Designing a minibinder against a PadR family regulator

The chemical problem at this site was how to cover aromatic rings, prolines and glycines while also accommodating the charged residues around them, most of them arginines. The target was a PadR family transcriptional regulator from Streptomycetaceae, and the binder was a helical miniprotein of 74 residues. Every structure and effect reported here came from a computer prediction, and none was measured.

Target sequence: MTPLRLTKPLIAVLNELLDAKKNEEEIWGLEICRKADLGPGTVYPILDRLTERGWVTSQEETGPHPGRPARRFFEFTGAGHEHATRALQMRELSRTRRGLKPQDPGPQDAS

Starting binder: SLDEEEIERLVAEMSPEAVERMARTVAEEAKVRRIEGGMSRAEAERQFADFERVMRRDPGVAREQLAYRLSLIQ

Predicted structure:
Amino acid sequence: MTPLRLTKPLIAVLNELLDAKKNEEEIWGLEICRKADLGPGTVYPILDRLTERGWVTSQEETGPHPGRPARRFFEFTGAGHEHATRALQMRELSRTRRGLKPQDPGPQDAS
Amino acid sequence: SLDEEEIERLVAEMSPEAVERMARTVAEEAKVRRIEGGMSRAEAERQFADFERVMRRDPGVAREQLAYRLSLIQ
Repeated sequence: MTPLRLTKPLIAVLNELLDAKKNEEEIWGLEICRKADLGPGTVYPILDRLTERGWVTSQEETGPHPGRPARRFFEFTGAGHEHATRALQMRELSRTRRGLKPQDPGPQDAS
Repeated sequence: SLDEEEIERLVAEMSPEAVERMARTVAEEAKVRRIEGGMSRAEAERQFADFERVMRRDPGVAREQLAYRLSLIQ
């Protein structure tokens, strides 16, 4: 199993999932793409890895969705929420110790 | 320009075969651009293979890929 590195794309996906959880809203993959400004080719492999690690689960939409495909909603498991929160907090602590202001360079990852 | 839900509705009317063909083409183009932007070929191919597997497992993802691409070029 590949180590889960906190790249800029991964951080963006985690933040969208955290925002949805905070607002008690469902979120689907295409919406994550649009909000994070990342293509599905970047976002969906990340969601797949998070699912494999037990950080998120997904459910296919079961209610009516006339004129469009069923959406797949993603949410944190309890353990995933704890892991993601801790990982992001530790990253922010490391950045604070190294530097005194926020850095905005993008991840090395291309989209 | 069309809003994002309207694009999704238009893509939903396309045949599954056309969606699969076009979504694969878009994903391949993205892979090429990642290589041109400096990603190693091995990593770009792994990312494409992972995404292709997702699209095969969930055909709705292929429609989302196409919808996302169309929203960028309008």

In the starting model, the binder's third and fourth helices lay across the site, with further contacts from the first two. Each mutant was compared with the parent sequence, meaning the best design up to that point, and a replacement was carried forward only if it improved on that parent.

The Q65R mutant was predicted to bind far worse. Gln65, on the binder's fourth helix, had rested against the target's Pro40, and with arginine there was no reliable model of the complex. A longer, charged side chain may have been hard to fit against the proline ring.

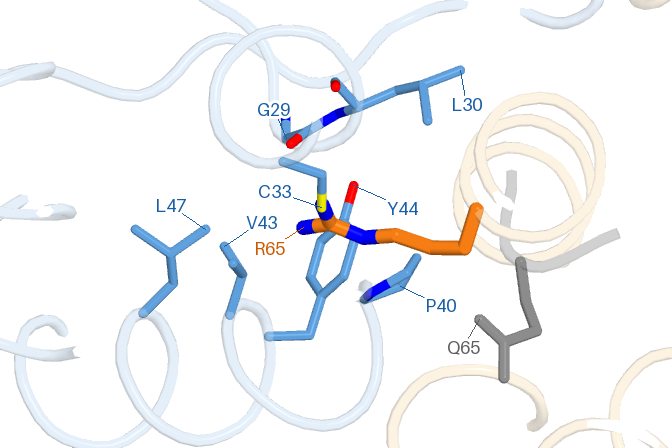
Q65R is overlaid on the parent's pose, with the old side chain gray, the new one orange, and target residues including Leu30, Pro40 and Tyr44 blue. Dashes in these pictures mark polar contacts in a single prediction; the text counts only contacts that most of the models share.

As for R53S, the binder ended up with far weaker predicted binding. Arg53, on the third helix, had formed a salt bridge with the target's Asp48. Serine, short and neutral, could not supply that charge pairing, which may explain why the mutant could not be placed with confidence.

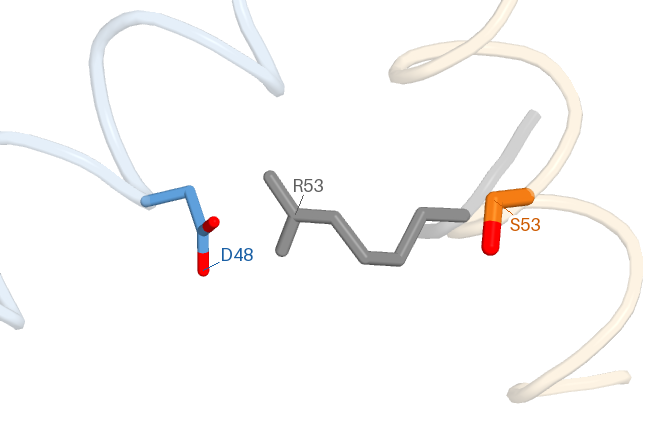
R53S is overlaid on the parent's pose beside the target's Asp48.

The computed change in binding for E64S was a large decrease. Glu64, on the fourth helix, had lain against the target's Leu30 and Tyr44, hydrogen bonding to the leucine's backbone and to the tyrosine. The mutant had no dependable binding geometry, perhaps because serine could not reach those partners.

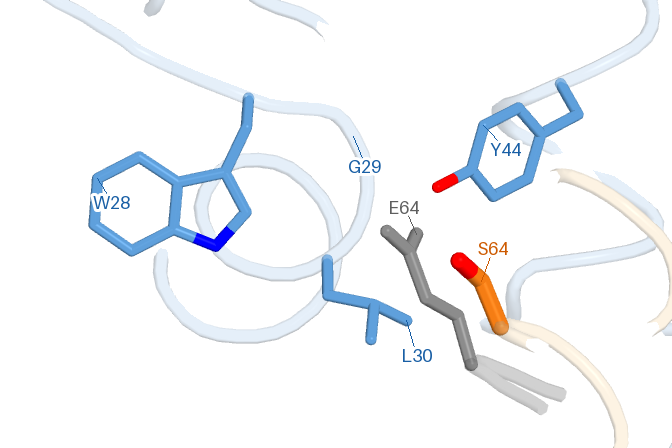
E64S is shown with the target's Trp28, Gly29, Leu30 and Tyr44.

Modelling Y68N suggested far poorer binding. The ring of Tyr68, also on the fourth helix, had covered the target's Leu30, Cys33, Arg34, Leu38, Gly39 and Pro40. A small, polar asparagine presumably could not replace that broad surface, and no convincing complex emerged.

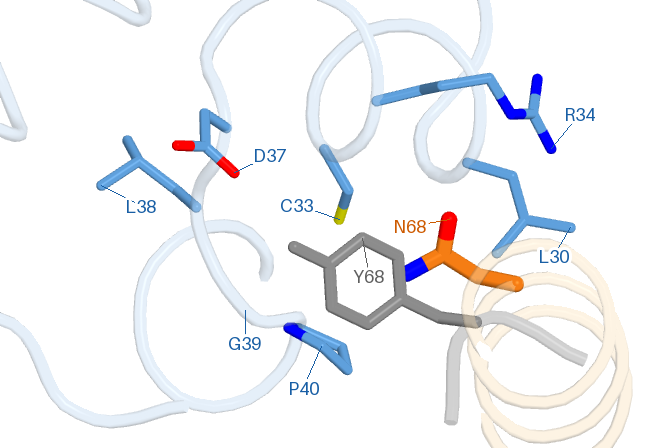
Y68N appears with target residues including Leu30, Cys33, Arg34 and Pro40.

Our calculations indicated that E4Y disfavored complex formation. Glu4, on the first helix, had made a salt bridge with the target's Arg34. Tyrosine still touched that arginine and reached the target's Leu30, but the bridge was gone, and the binder's Glu8 lost its contacts with both residues. The added packing apparently did not repay those losses.

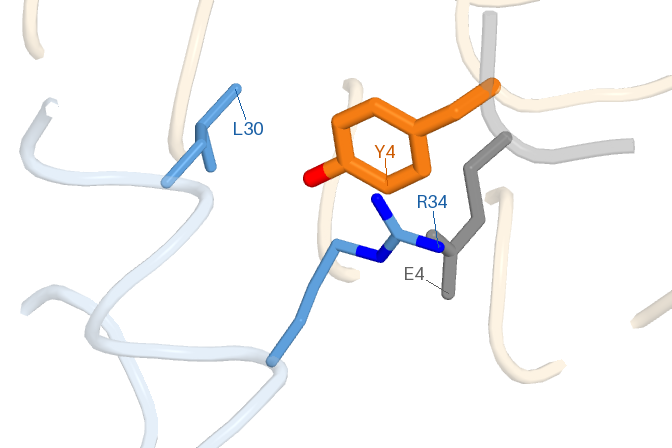
E4Y is shown beside the target's Leu30 and Arg34.

The A67M mutant was predicted to bind far better. Ala67, on the fourth helix, had only grazed the target's Leu30, whereas methionine settled against both Leu30 and Trp28. The binder's Glu64 also gained packing and a hydrogen bond with that tryptophan, while its Glu8 traded the target's Leu30 and Arg34 for Arg68. A long, flexible, nonpolar side chain seemed to suit a hydrophobic patch that alanine had left uncovered. This mutant became the parent sequence.

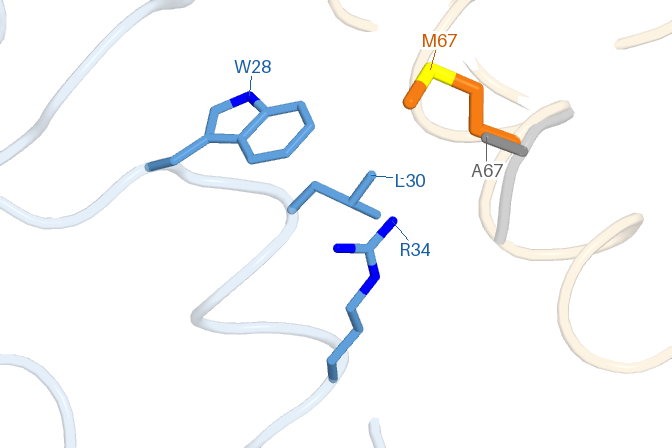
A67M is shown with the target's Trp28, Leu30 and Arg34.

With M22R, the binder ended up binding worse in the prediction. Neither residue at this second-helix position made lasting contact with the target. The binder's Arg46 did come near the target's Arg49, a possible repulsion, but direct contacts did not explain the result.

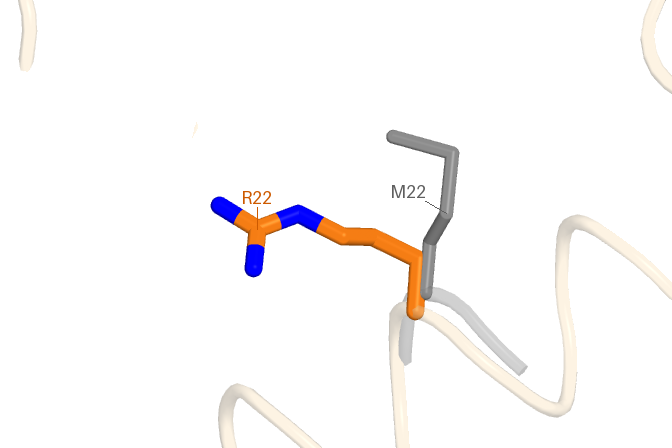
M22R is shown with no target residue near enough to draw.

For G60S, the predicted change in binding was a decrease. Gly60, on the fourth helix, had no stable target contact, and serine just brushed the target's Arg72. The binder's Glu64 left the target's Leu30 and hydrogen bonded to the backbone of Arg72 instead. The binder's Val54 lost the target's Tyr44, although its Ala12 gained the target's Arg68. Even a small side chain here appeared to disturb neighboring contacts.

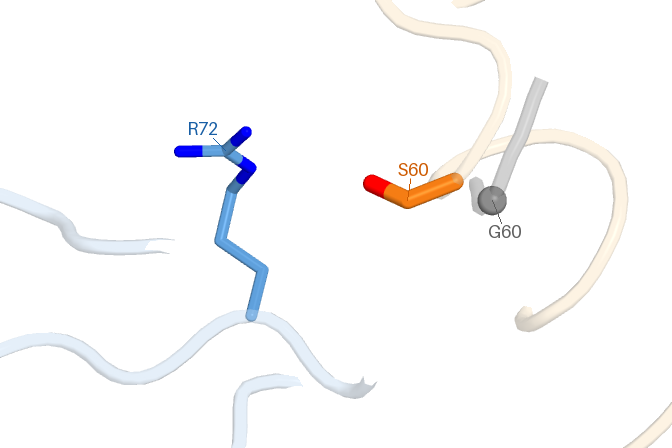
G60S appears beside the target's Arg72.

Modelling E8M pointed to poorer binding. Glu8, on the first helix, had touched the target's Arg68 and formed a salt bridge with Arg71, and methionine kept only the former. New contacts appeared along the target's Gly67 to Pro69, but the binder's Glu64 lost its packing against the target's Leu30 and Tyr44. The salt bridge may have helped keep the interface aligned.

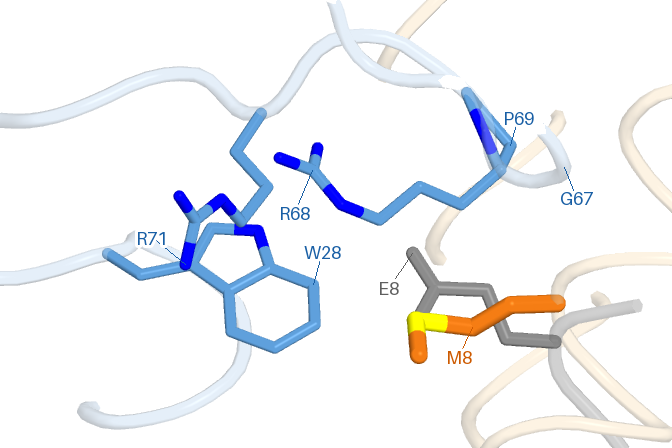
E8M is shown with target residues including Arg68, Pro69 and Arg71.

Our calculations indicated that E64Q strongly disfavored complex formation. In the parent sequence, Glu64 hydrogen bonded to the target's Trp28, Tyr44 and Leu30 backbone, and with glutamine the binder's placement became uncertain. Glutamine kept the length but removed the charge and exchanged an acceptor oxygen for a donor, so the carboxylate itself seemed to matter.

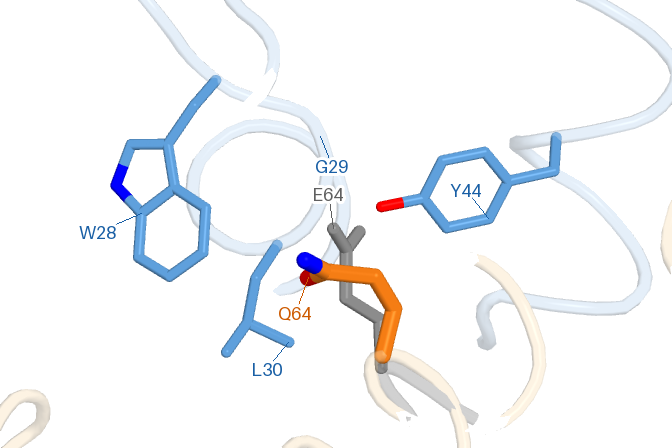
E64Q is shown among the target's Trp28, Gly29, Leu30 and Tyr44.

The E64S mutant, now made with Met67 present, was again predicted to bind far worse. No trustworthy arrangement replaced the glutamate's network with the target's Trp28, Leu30 and Tyr44. The methionine's extra packing evidently could not compensate.

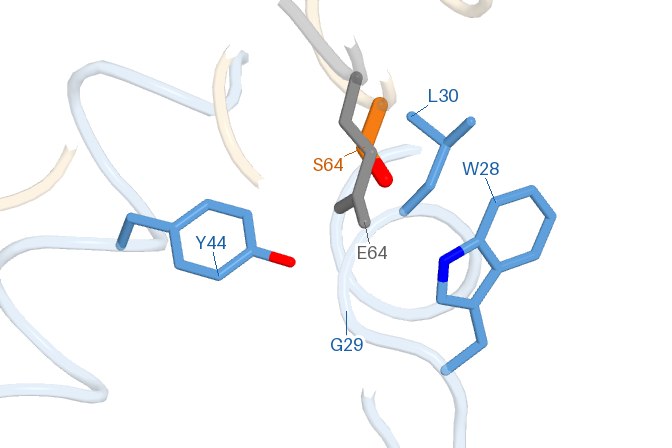
E64S is overlaid on the parent's pose with the target's Trp28, Gly29, Leu30 and Tyr44.

As for E8D, predicted binding ended up far weaker. Aspartate kept the charge but was one methylene shorter, and it scarcely reached the target's Arg68 and made no salt bridge with Arg71. The binder shifted, losing the Glu64 hydrogen bond and the Met67 packing with the target's Trp28. Together with E8M, this suggested that the position needed both charge and reach.

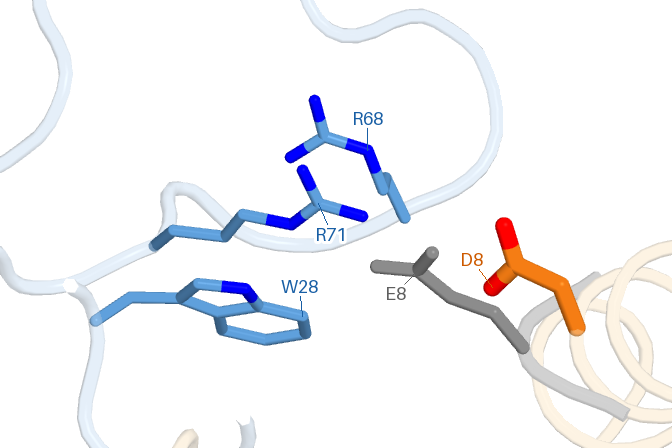
E8D appears with the target's Trp28, Arg68 and Arg71.

The computed effect of E64M was a large drop in binding. Methionine still lay against the target's Leu30 and Tyr44 but made none of the glutamate's hydrogen bonds. The binder moved, and although its Arg57 found the target's Glu52, its Phe51 and Met67 came off the target's Tyr44 and Trp28, respectively. Packing alone appeared insufficient at this position.

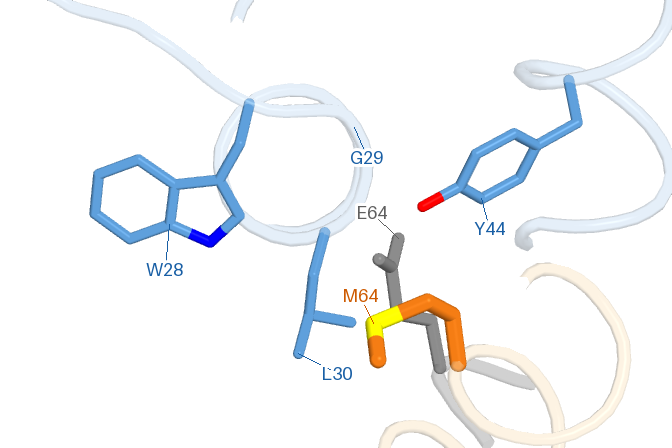
E64M is shown with the target's Trp28, Gly29, Leu30 and Tyr44.

Modelling R34K suggested better binding. The binder's own Arg34, on the second helix, had hydrogen bonded to the target's Thr42, and lysine did the same. Lysine offered the same charge on a smaller head group, but the unchanged contacts left the gain unexplained. R34K joined A67M in the parent sequence.

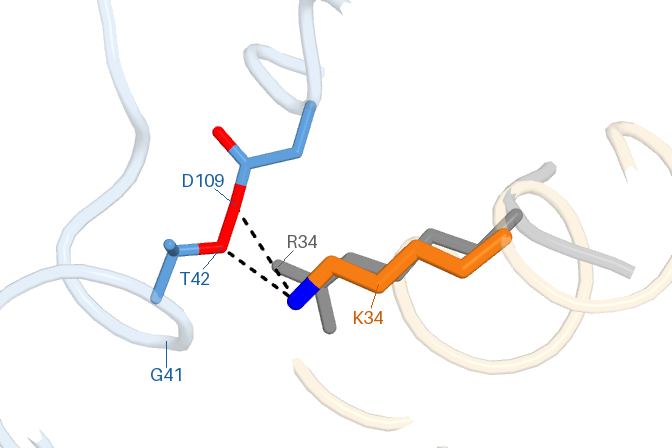
R34K is shown near the target's Gly41, Thr42 and Asp109.

Our calculations indicated that D58S strongly disfavored the complex. Asp58, in the loop between the third and fourth helices, had formed a salt bridge with the target's Arg72, whereas serine held no contact. The rest of the interface was retained, so the missing charge pair was the likely cause.

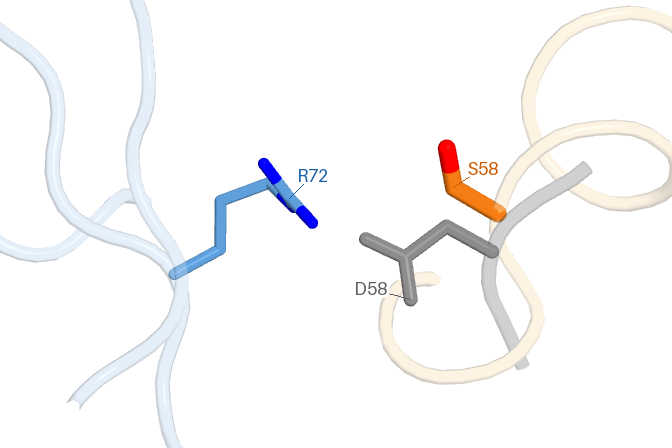
D58S appears beside the target's Arg72.

The G60S mutant, retried with Lys34 present, was predicted to bind far worse. Neither glycine nor serine engaged the target steadily, yet the binder's Met67 lost the target's Trp28 and its Tyr68 lost the target's Leu38. Both attempts hinted at an indirect effect, perhaps on the local backbone shape.

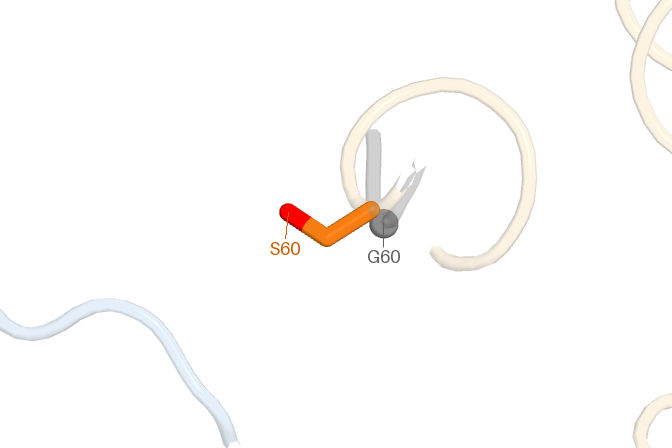
G60S is shown with no target residue close enough to include.

With F51W, the binder ended up far weaker in predicted binding. Phe51, on the third helix, had nestled among the target's Pro40, Gly41, Tyr44 and Pro45. Tryptophan gave no well-defined complex, possibly because its larger ring system overfilled that space.

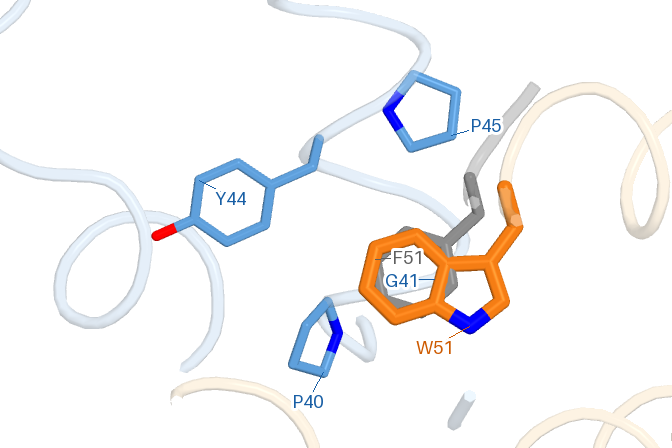
F51W is shown with the target's Pro40, Gly41, Tyr44 and Pro45.

For V61M, the computed change in binding was a steep decrease. Val61, on the fourth helix, had sat against the target's Tyr44, and the mutant could not be positioned reliably. The binder's Phe51, Val54 and Glu64 also surrounded that tyrosine, probably leaving little room for a longer side chain.

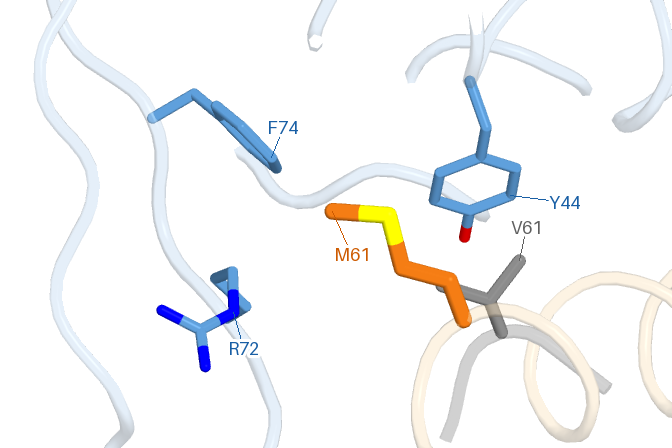
V61M appears with the target's Tyr44, Arg72 and Phe74.

Modelling R69Y suggested essentially unchanged binding. Neither arginine nor tyrosine at this fourth-helix position kept a contact with the target, consistent with a site outside the interface. The parent sequence retained its arginine.

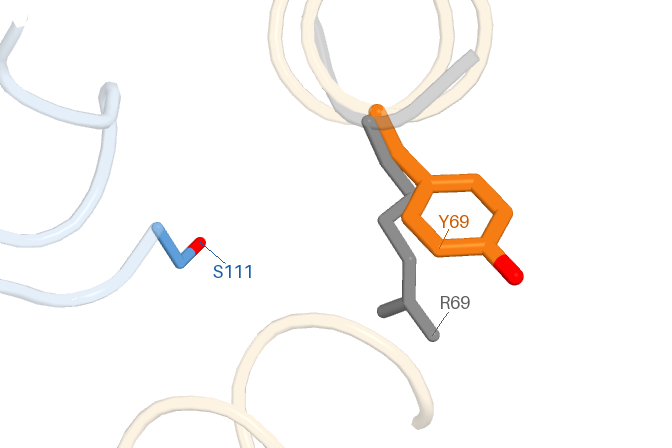
R69Y is shown with the target's Ser111.

The best design overall was A67M+R34K. It was predicted to bind far better than the starting binder, and its interface was modelled with confidence.

Final binder: SLDEEEIERLVAEMSPEAVERMARTVAEEAKVRKIEGGMSRAEAERQFADFERVMRRDPGVAREQLMYRLSLIQ

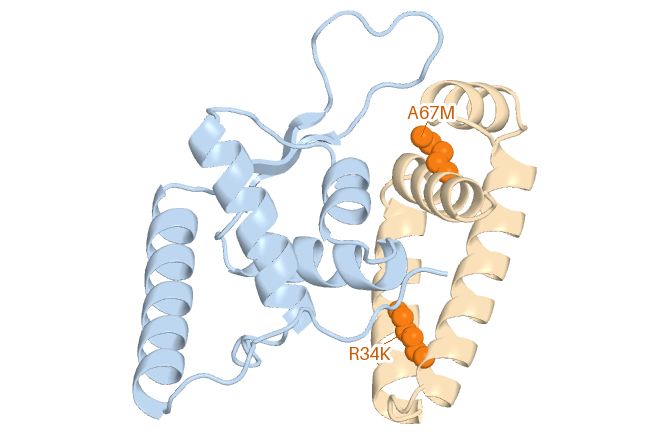
The final complex is shown with the target pale blue, the binder pale orange, and the side chains from A67M+R34K as orange spheres.

What, then, did this target want from a binder? At the center, the predictions favored a glutamate at binder position 64, hydrogen bonding to the target's Trp28, Tyr44 and Leu30 backbone. Around it they favored closely fitted packing: a long, nonpolar Met67 on the target's Trp28 and Leu30, a broad aromatic Tyr68 spanning its Leu30 to Pro40, Phe51 between its prolines, a compact Val61 against its Tyr44, and a neutral Gln65 against its Pro40.

Toward the edges, the predictions favored complementary charge, with the binder's Glu4, Glu8 and Asp58 facing the target's Arg34, Arg71 and Arg72, respectively, and a lysine facing the target's Thr42. They also preferred arginine to serine at binder position 53, although in the final model only the binder's Arg57 formed a salt bridge with the target's Asp48.

The changes to avoid in the binder, by these predictions, were neutralizing those acidic residues, shortening Glu8 or Tyr68, enlarging positions 51, 61 or 65, and introducing serine at 60 or arginine at 22. Added bulk was favored only where a small side chain had left a nonpolar patch of the target uncovered.